# Mutating a minibinder against a rhodanese-like protein

Our target is a rhodanese-like protein from Pseudomonadota.

Target sequence: MNNRVLVSPSELAAMINREPMVLIDTRDAASYAEAHLPGAVNIHEIFTYLATTTPEGLVALRDTFAQAFAKAGLSGRETALVYEQSMTTGFGQSCRGYVLLRYLGYPRDKIRILHGGYNAWRNAGLPSHQ

Starting minibinder: SKSIQELAQELMQWAKEKIKKNSKKFKKSGASEEEYDKAALEFADQFDIKIEKVRKKIKEELKKKGGKKELKELVKSFNPFALQ

The two are predicted to dock like this:
């Protein structure tokens, strides 16, 4: 995999103006409500759901996330950008998002992860929504 | 040898365990941004390699069996166009 998966806050800010995107905030609802990326959709279950890999668990995972991603606006044509709070809050939220999108067949070249998470976006002085 | 369902379970269990291991590493002090970047890129690459093996197996089974409802449902779970 090349470095295109990780995008900086400045690269993301430019991409939003250039191509159709869905921004997916994996943080808890309180963090999302406080401030999030412009137009981001909150899907905290990305963090909480990967606990079960039984046959039944994988069916439930597919049904849950196919619906959640479609509701967020993903059709296969948009770039999906996934982010978490920061590097220090854990590796797994953005990478779980990557796993789910790839498991459901989302095109590899249309998945991005925000480098440094929400904290990096804020520290770059970029605008946030409530 | 292994069924498509067994391969999917193994893939997702591997991903779960790898994420857990990396998460523990990065919650402890001492992990650098560069170590995080390397781990994230390696994880994405490893997952892509493994899931492509599962997709190859699906293609092989479709050529042999064709038309089976259960196999068609498994294909839909790996392709968002088939889910909607």
């Amino acid at each position: 995999m090349n470095n295109r998966v990780l995008v900086s806050p400045s690269e993301l800010a430019a991409m939003i103006n250039r191509e159709p995107m869905v921004l997916i905030d994996t943080r808890d609802a309180a963090s999302y409500a406080e401030a999030h990326l412009p137009g981001a959709v909150n899907i905290h279950e990305i963090f909480t759901y990967l606990a079960t890999t039984t046959p039944e668990g994988l069916v439930a995972l597919r049904d849950t996330f196919a619906q959640a991603f479609a509701k967020a606006g993903l059709s296969g044509r948009e770039t999906a950008l996934v982010y978490e709070q920061s590097m220090t809050t854990g590796f797994g939220q953005s990478c779980r998002g990557y796993v789910l999108l790839r498991y459901l067949g989302y095109p590899r070249d249309k998945i991005r992860i925000l480098h440094g998470g929400y904290n990096a976006w804020r520290n770059a002085g970029l605008p946030s929504h409530q | 040898s292994k069924s498509i369902q067994e391969l999917a379970q193994e893939l997702m269990q591997w991903a779960k365990e790898k994420i857990k291991k990396n998460s523990k590493k990065f919650k402890k002090s001492g992990a650098s941004e560069e170590e995080y970047d390397k781990a994230a890129l390696e994880f994405a690459d490893q997952f892509d390699i493994k899931i492509e093996k599962v997709r190859k197996k699906i293609k092989e089974e479709l050529k042999k069996k064709g038309g089976k409802k259960e196999l068609k449902e498994l294909v839909k779970s790996f392709n968002p166009f088939a889910l909607q």

Every structure and binding outcome here is a computed prediction, with no measured affinity behind it.

## Candidate 1: S23E

We begin on the binder's first helix, where Ser23 only grazes target Phe91. With glutamate there, predicted binding is about the same. Glu23 rests against target Gly92 and forms a salt bridge with Arg96, perhaps gaining no more than it pays to shed water. Our template, the best design so far, remains the starting sequence.

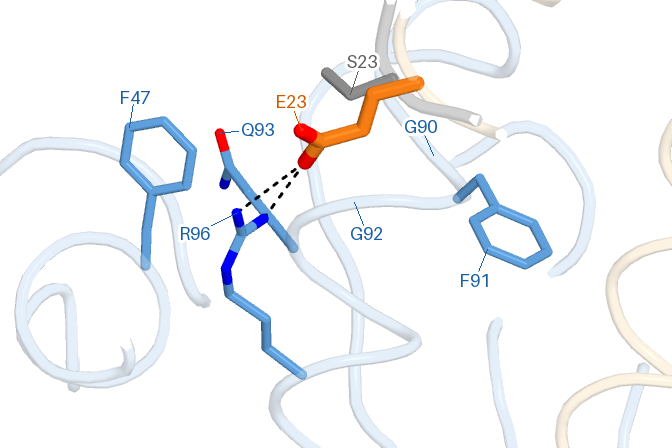
S23E, with the old side chain gray, the new one orange, and target residues, including Phe91, Gly92 and Arg96, blue. Throughout, dashed lines are the polar contacts of just the one model drawn; the text counts only contacts that most of the models share.

## Candidate 2: K16H/N22A/E33D/F47N

On the target, Lys16 hydrogen-bonds to the Ala51 backbone, Asn22 meets Phe91, Glu33 meets Met87 and His115, and Phe47 covers Val99 and Arg102. With all four binder residues replaced, the candidate is predicted to bind far more weakly. No reliable pose emerges. Losing Phe47's nonpolar cover is a plausible cause, but we cannot separate the mutations.

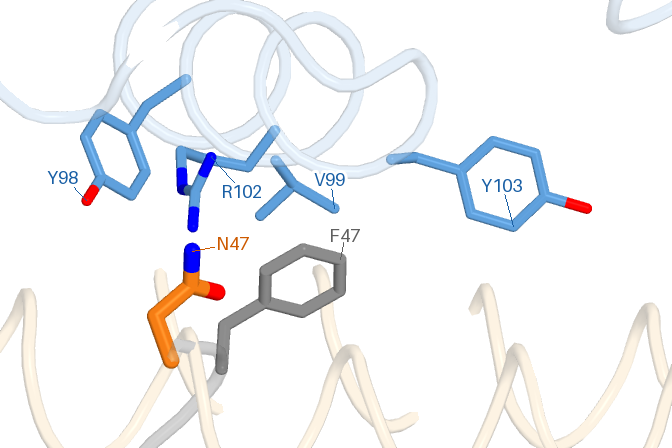
F47N beside target Tyr98, Val99, Arg102 and Tyr103.

## Candidate 3: E33R/A39L/A44S/Q84D

Along the binder's second helix, Glu33 touches target Met87 and His115, Ala39 touches Phe91, and Ala44 touches Tyr98. Binder Gln84 has no lasting partner. This combination is predicted to bind more weakly. The new residues keep those contacts, while elsewhere binder Asp45 gains a salt bridge to target Arg108 and Ile19 leaves target Gly92. None of this clearly explains the decline.

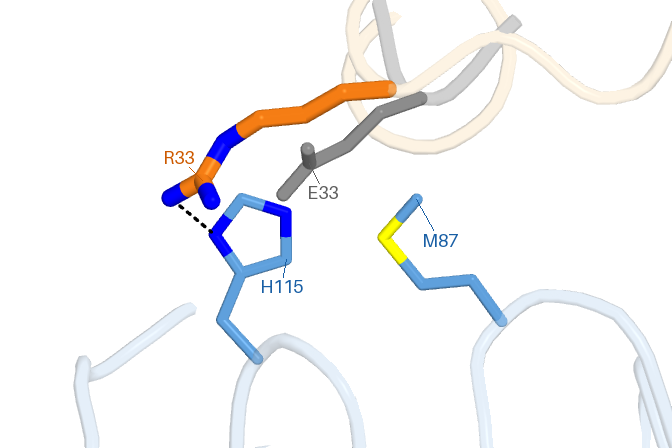
E33R with target Met87 and His115.

## Candidate 4: E33Q

Now binder Glu33, which lies against target Met87 and hydrogen-bonds to His115, changes alone. Predicted binding hardly moves, and we keep the template. Gln33 still touches His115 but loses the hydrogen bond and the Met87 contact, suggesting that neither these nor the negative charge is essential.

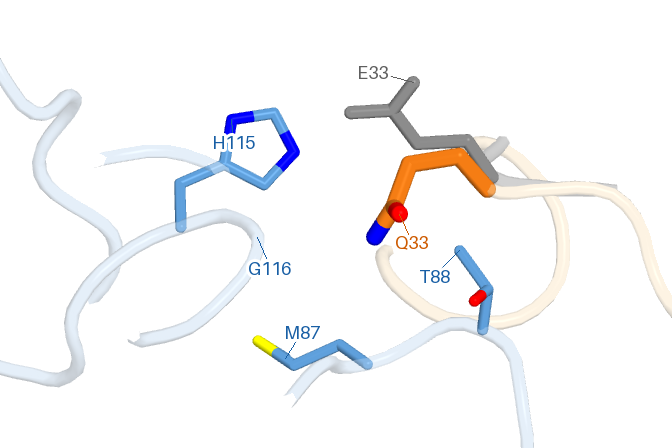
E33Q near target Met87, Thr88 and His115.

## Candidate 5: F47D/E73Q

Binder Phe47 lies across target Val99 and Arg102, while Glu73, on the third helix, makes no consistent contact. The pair of mutations is predicted to make the design bind much more weakly, leaving no trustworthy pose. Aspartate might look like a partner for arginine, but it probably cannot replace a ring covering nonpolar atoms. E73Q could also contribute.

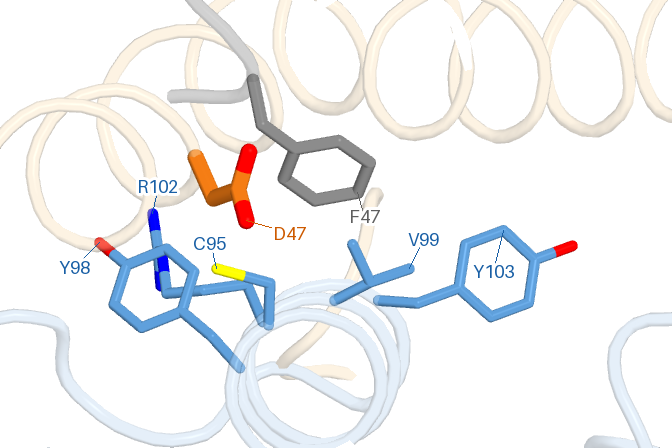
F47D, overlaid on the template's pose, with target Val99, Arg102 and Tyr103.

## Candidate 6: F26K/F43Y

Two binder rings change here: Phe26, against target Phe91, and Phe43, against target Cys95 and Val99. The result is predicted to bind far more weakly and cannot be placed with confidence. Lysine brings a charge and tyrosine a hydroxyl to a largely nonpolar surface, and either could be costly to bury.

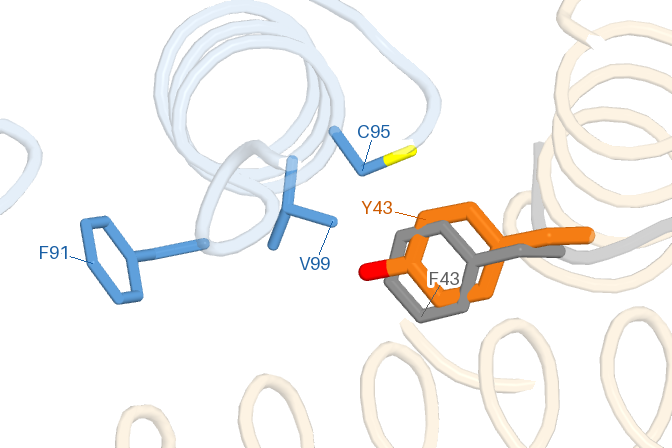
F43Y facing target Phe91, Cys95 and Val99.

## Candidate 7: I51E

Ile51, on the binder's second helix, leans on target Tyr103. With this one mutation, the design is predicted to bind far more weakly. Glu51 trades that contact for a salt bridge with target Arg102, and binder Lys16 loses its hydrogen bond to target Ala51. Apparently a charge pair is poor compensation for nonpolar packing here.

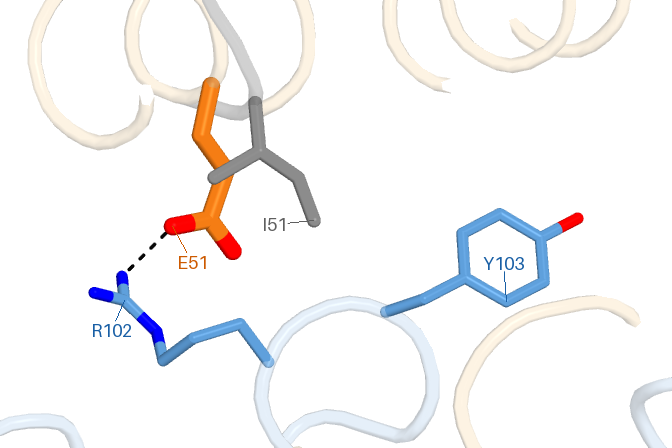
I51E beside target Arg102 and Tyr103.

## Candidate 8: E33V/F47K/S77M/L83N

Binder Glu33 contacts target Met87 and His115, Phe47 contacts Val99 and Arg102, and Ser77 contacts Arg62; binder Leu83 has no regular partner. This candidate is predicted to bind much more weakly, without a dependable pose. Three polar replacements of Phe47 now accompany large losses, which implicates the ring, although none is tested alone.

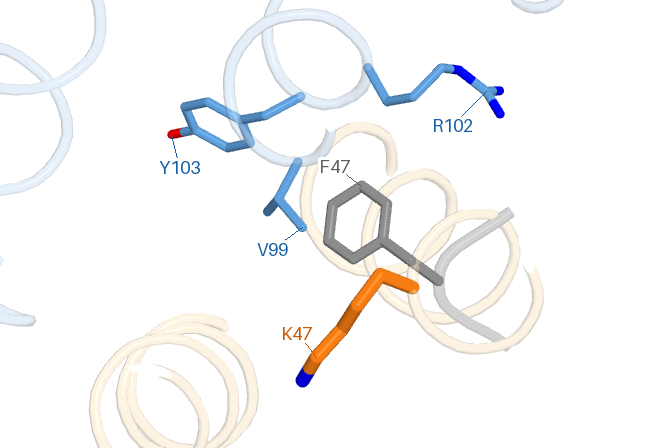
F47K with target Val99, Arg102 and Tyr103.

## Candidate 9: A40F/I51L/E73S/S77T

Binder Ala40 scarcely reaches target Phe91 and Cys95. Ile51 touches target Tyr103, Ser77 touches target Arg62, and Glu73 has no stable contact. The candidate is predicted to bind more tightly and becomes the template.

Phe40 reaches a nonpolar target pocket of Val5, Leu6, Phe91, Cys95, Tyr98 and Ile113. Leu51 settles against target Arg102, Thr77 just brushes Arg62, and Ser73 stays unengaged. Filling the pocket may help, but the gain belongs to the four mutations together.

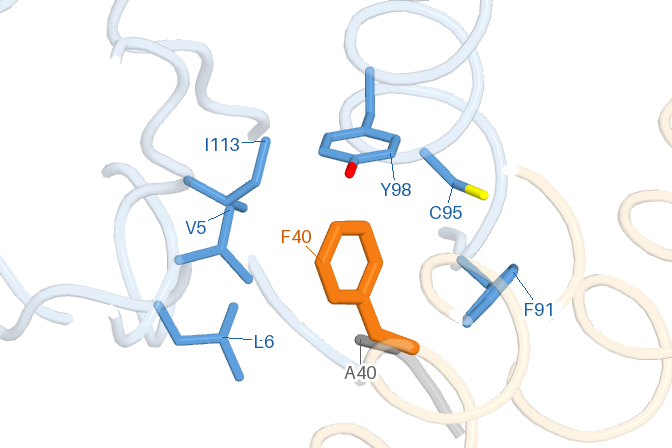
A40F among target Val5, Leu6, Phe91, Cys95, Tyr98 and Ile113.

## Candidate 10: I19S/D37N/L41F/F78L

In the new template, Ile19 sits against target Phe91, Cys95 and Arg96. Asp37 meets target Leu6 and His115, Leu41 meets Leu6, and Phe78 meets Tyr103. The mutated design is predicted to bind more weakly. Asn37, Phe41 and Leu78 keep most of those contacts, whereas Ser19 hardly reaches the target, making the lost isoleucine our leading suspect.

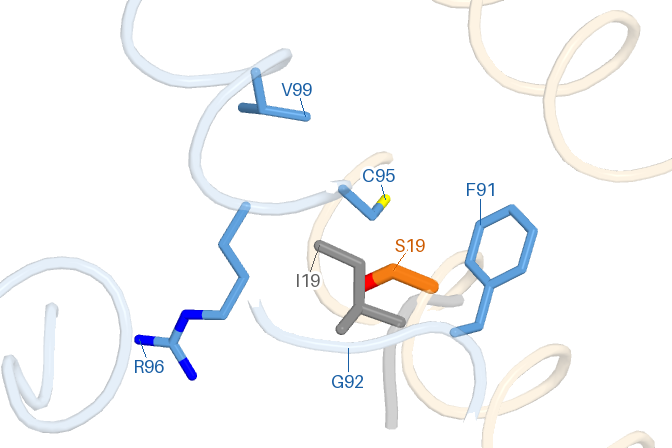
I19S near target Phe91, Cys95 and Arg96.

## Candidate 11: F78L/P80F

Binder Phe78 rests on target Tyr103, and Pro80, in the binder's tail, on target Leu104. This candidate is predicted to bind more tightly, so both mutations enter the template.

Leu78 keeps its hold on Tyr103. Phe80 touches target Ala66 and Leu104 and makes a backbone-to-backbone hydrogen bond with the latter. Replacing proline frees the backbone and supplies an amide hydrogen, which may help the tail settle, though F78L could share the credit.

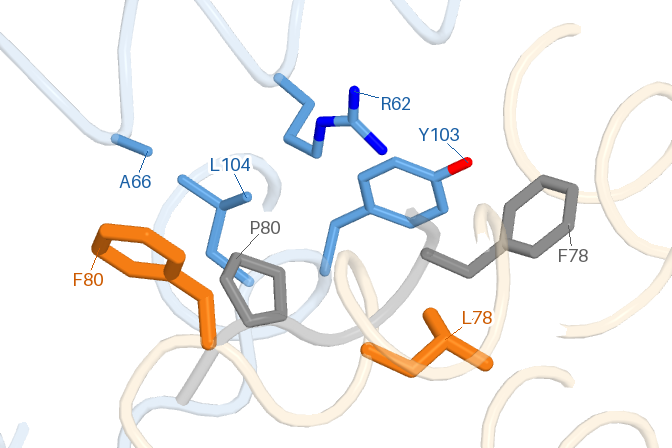
P80F and F78L with target Arg62, Ala66, Tyr103 and Leu104.

## Candidate 12: L51Q

Binder Leu51 lies along target Arg102. With glutamine in its place, the design is predicted to bind more weakly. Gln51 hydrogen-bonds to the Arg102 backbone instead, and binder Ser73 loses a backbone hydrogen bond with target Arg62. As with glutamate, a polar interaction seems not to repay the loss of a hydrophobic side chain.

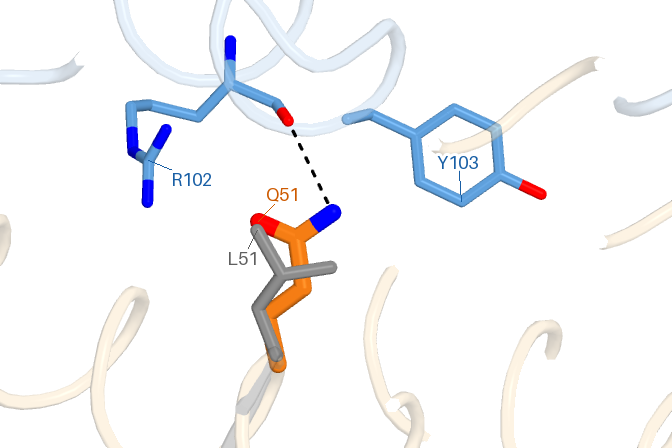
L51Q next to target Arg102 and Tyr103.

## Candidate 13: I4A

Ile4, early in the binder's first helix, has no persistent contact with the target. The alanine version is predicted to bind more tightly, and we adopt it as the template. Ala4 is equally unengaged, and the only new encounter puts binder Lys76 near the like charge of target Arg62. The contacts do not explain this gain.

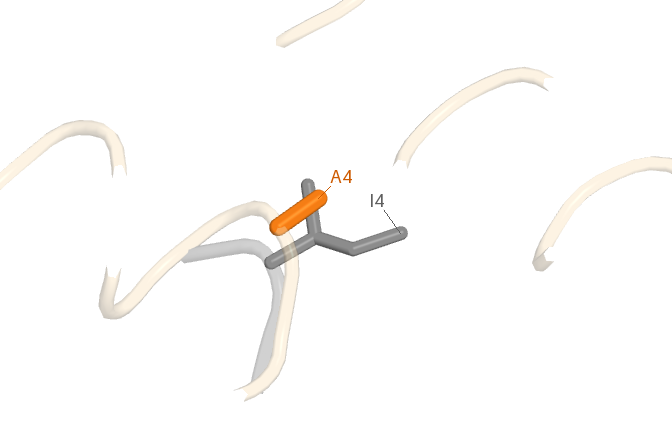
I4A, with no target residue close enough to draw.

## Candidate 14: E33Q/F43K/T77N/F81I

Binder Glu33 touches target Met87 and His115; Phe43 covers Phe91, Cys95 and Val99; and Thr77 meets Arg62 and Tyr103. Binder Phe81 fills a target pocket that includes Phe69, Leu104 and Tyr106. This candidate is predicted to bind more weakly. Gln33 and Asn77 form hydrogen bonds, but Lys43 retains only Phe91 and Ile81 only Tyr106, so lost aromatic packing is the likely cause.

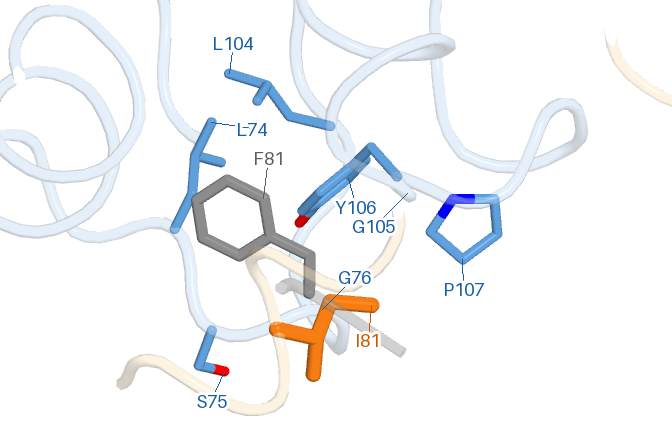
F81I near target Leu74, Ser75, Leu104 and Tyr106.

## Candidate 15: A39W

Binder Ala39 touches target Phe91. Tryptophan leaves predicted binding essentially unchanged, so the template stands. Trp39 adds target Cys95, while binder Asn22 loses contact with Phe91. The extra bulk may simply exchange one contact for another.

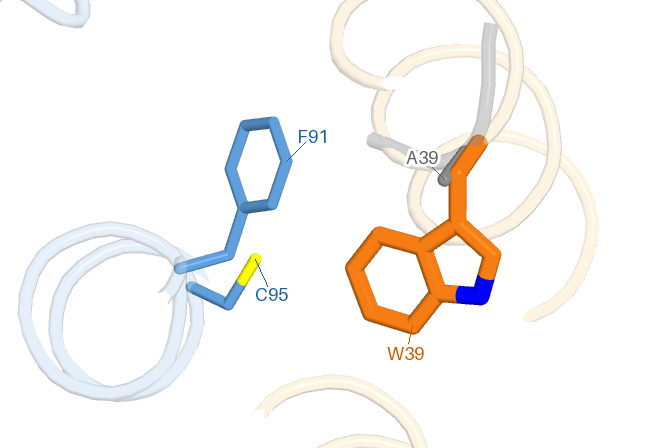
A39W with target Phe91 and Cys95.

## Candidate 16: F81I

Binder Phe81 nestles among target Phe69, Leu74, Ser75, Gly76, Leu104 and Tyr106, with a backbone hydrogen bond to Leu104. Carrying isoleucine as its only change, the candidate is predicted to bind more weakly. Ile81 keeps the hydrogen bond but misses Leu74 and Gly76, and binder Phe80 loses its packing against Leu104. The smaller, branched side chain probably fills this pocket less well.

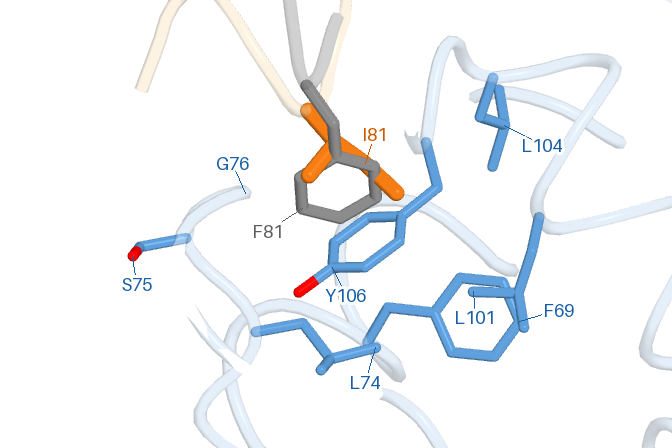
F81I among target Phe69, Leu74, Gly76, Leu104 and Tyr106.

## Candidate 17: A39R/Q84E

Binder Ala39 sits by target Phe91, and Gln84 skims target Ser75. The candidate is predicted to bind about as tightly as the template, which we retain. Arg39 still touches Phe91, and Glu84 has no steady partner. Both positions may be exposed enough to keep a charge in water.

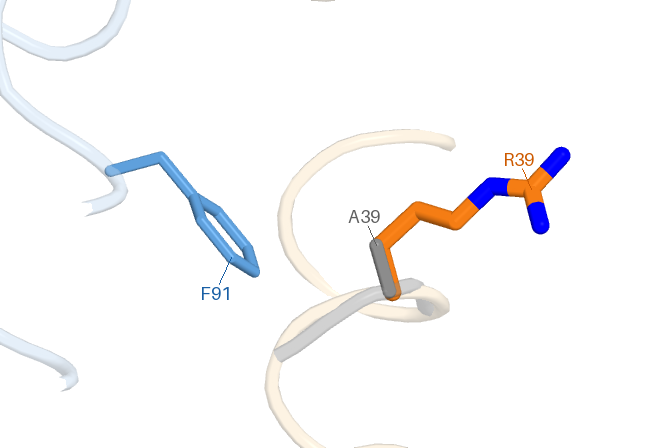
A39R beside target Phe91.

## Candidate 18: S23A/F40M

Binder Ser23 grazes target Phe91, while Phe40 contacts target Val5, Leu6, Phe91, Cys95 and Ile113. Predicted binding holds level, and the template stays. Ala23 remains peripheral, and Met40 keeps every partner except Val5, suggesting that a flexible hydrophobic chain can stand in for the ring.

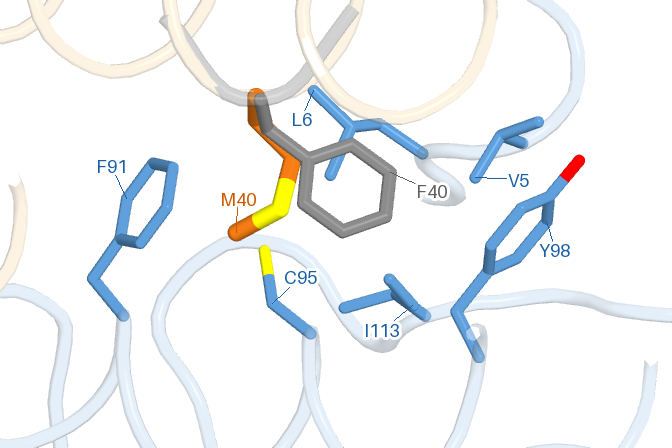
F40M among target Val5, Leu6, Phe91, Cys95 and Ile113.

## Candidate 19: A8I/K16E/F26M/F40A

Binder Ala8 lightly brushes target Leu58 and Tyr103, Lys16 hydrogen-bonds to the target's Ala51 backbone, Phe26 touches target Phe91, and Phe40 occupies its pocket. Predicted binding is about the same, and these mutations are not carried forward.

Ala40 keeps only Phe91, which Met26 also touches. Meanwhile Ile8 packs against target Tyr103, and Glu16 forms a salt bridge with target Arg96. These gains may offset the emptied pocket, or Phe40 may matter less than its contacts suggest.

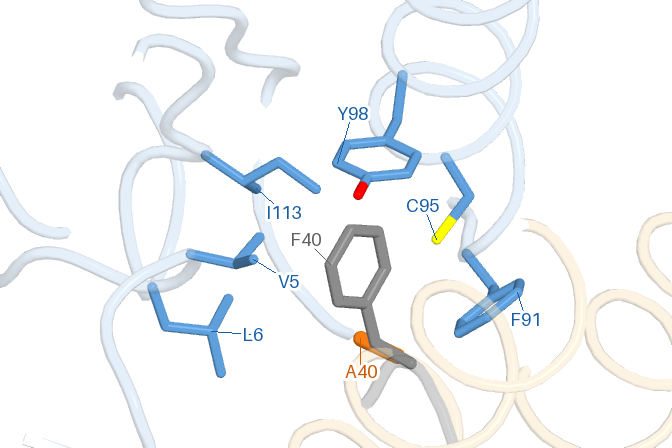
F40A with target Val5, Leu6, Phe91, Cys95 and Ile113.

## I4A/A40F/I51L/E73S/S77T/F78L/P80F together

Our best design is candidate 13, which inherits the mutations of candidates 9 and 11. It is predicted to bind far more tightly than the start, with a confidently modelled interface.

Final sequence: SKSAQELAQELMQWAKEKIKKNSKKFKKSGASEEEYDKAFLEFADQFDIKLEKVRKKIKEELKKKGGKKELKSLVKTLNFFALQ

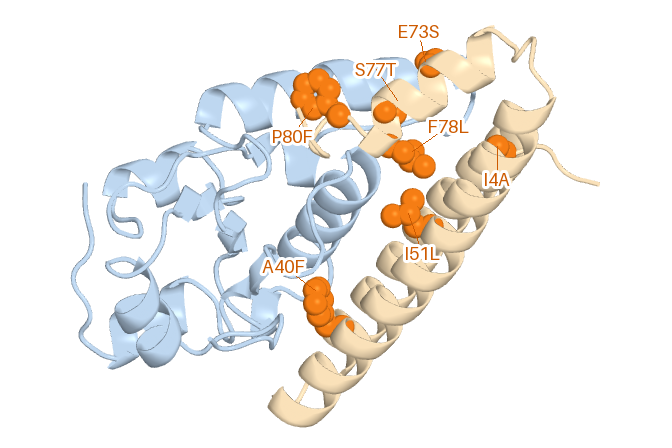
The whole final complex, with the target pale blue, the binder pale orange, and side chains that differ from the start as orange spheres.

So what does this target want? The predictions favor hydrophobic cover from target Phe91 through Tyr103, supplied by binder Met12, Ile19, Phe43 and Phe47, though the mutational evidence comes from combined changes and Met12 is untested. Single mutations make a firmer case for an aliphatic residue at binder position 51, and for phenylalanine over isoleucine at 81, beside target Phe69 and Tyr106.

They also favor binder Leu78 together with Phe80, with the tail hydrogen-bonded to the backbone of target Leu104. Binder position 40 accepts phenylalanine or methionine, and even alanine alongside other changes. Binder Gln13, Asp37 and Asp48 add modelled polar contacts, while positions 23 and 39 tolerate varied side chains.

What the predictions disfavor is trading the central hydrophobic residues for polar or charged ones, even when the trade offers a new hydrogen bond or salt bridge.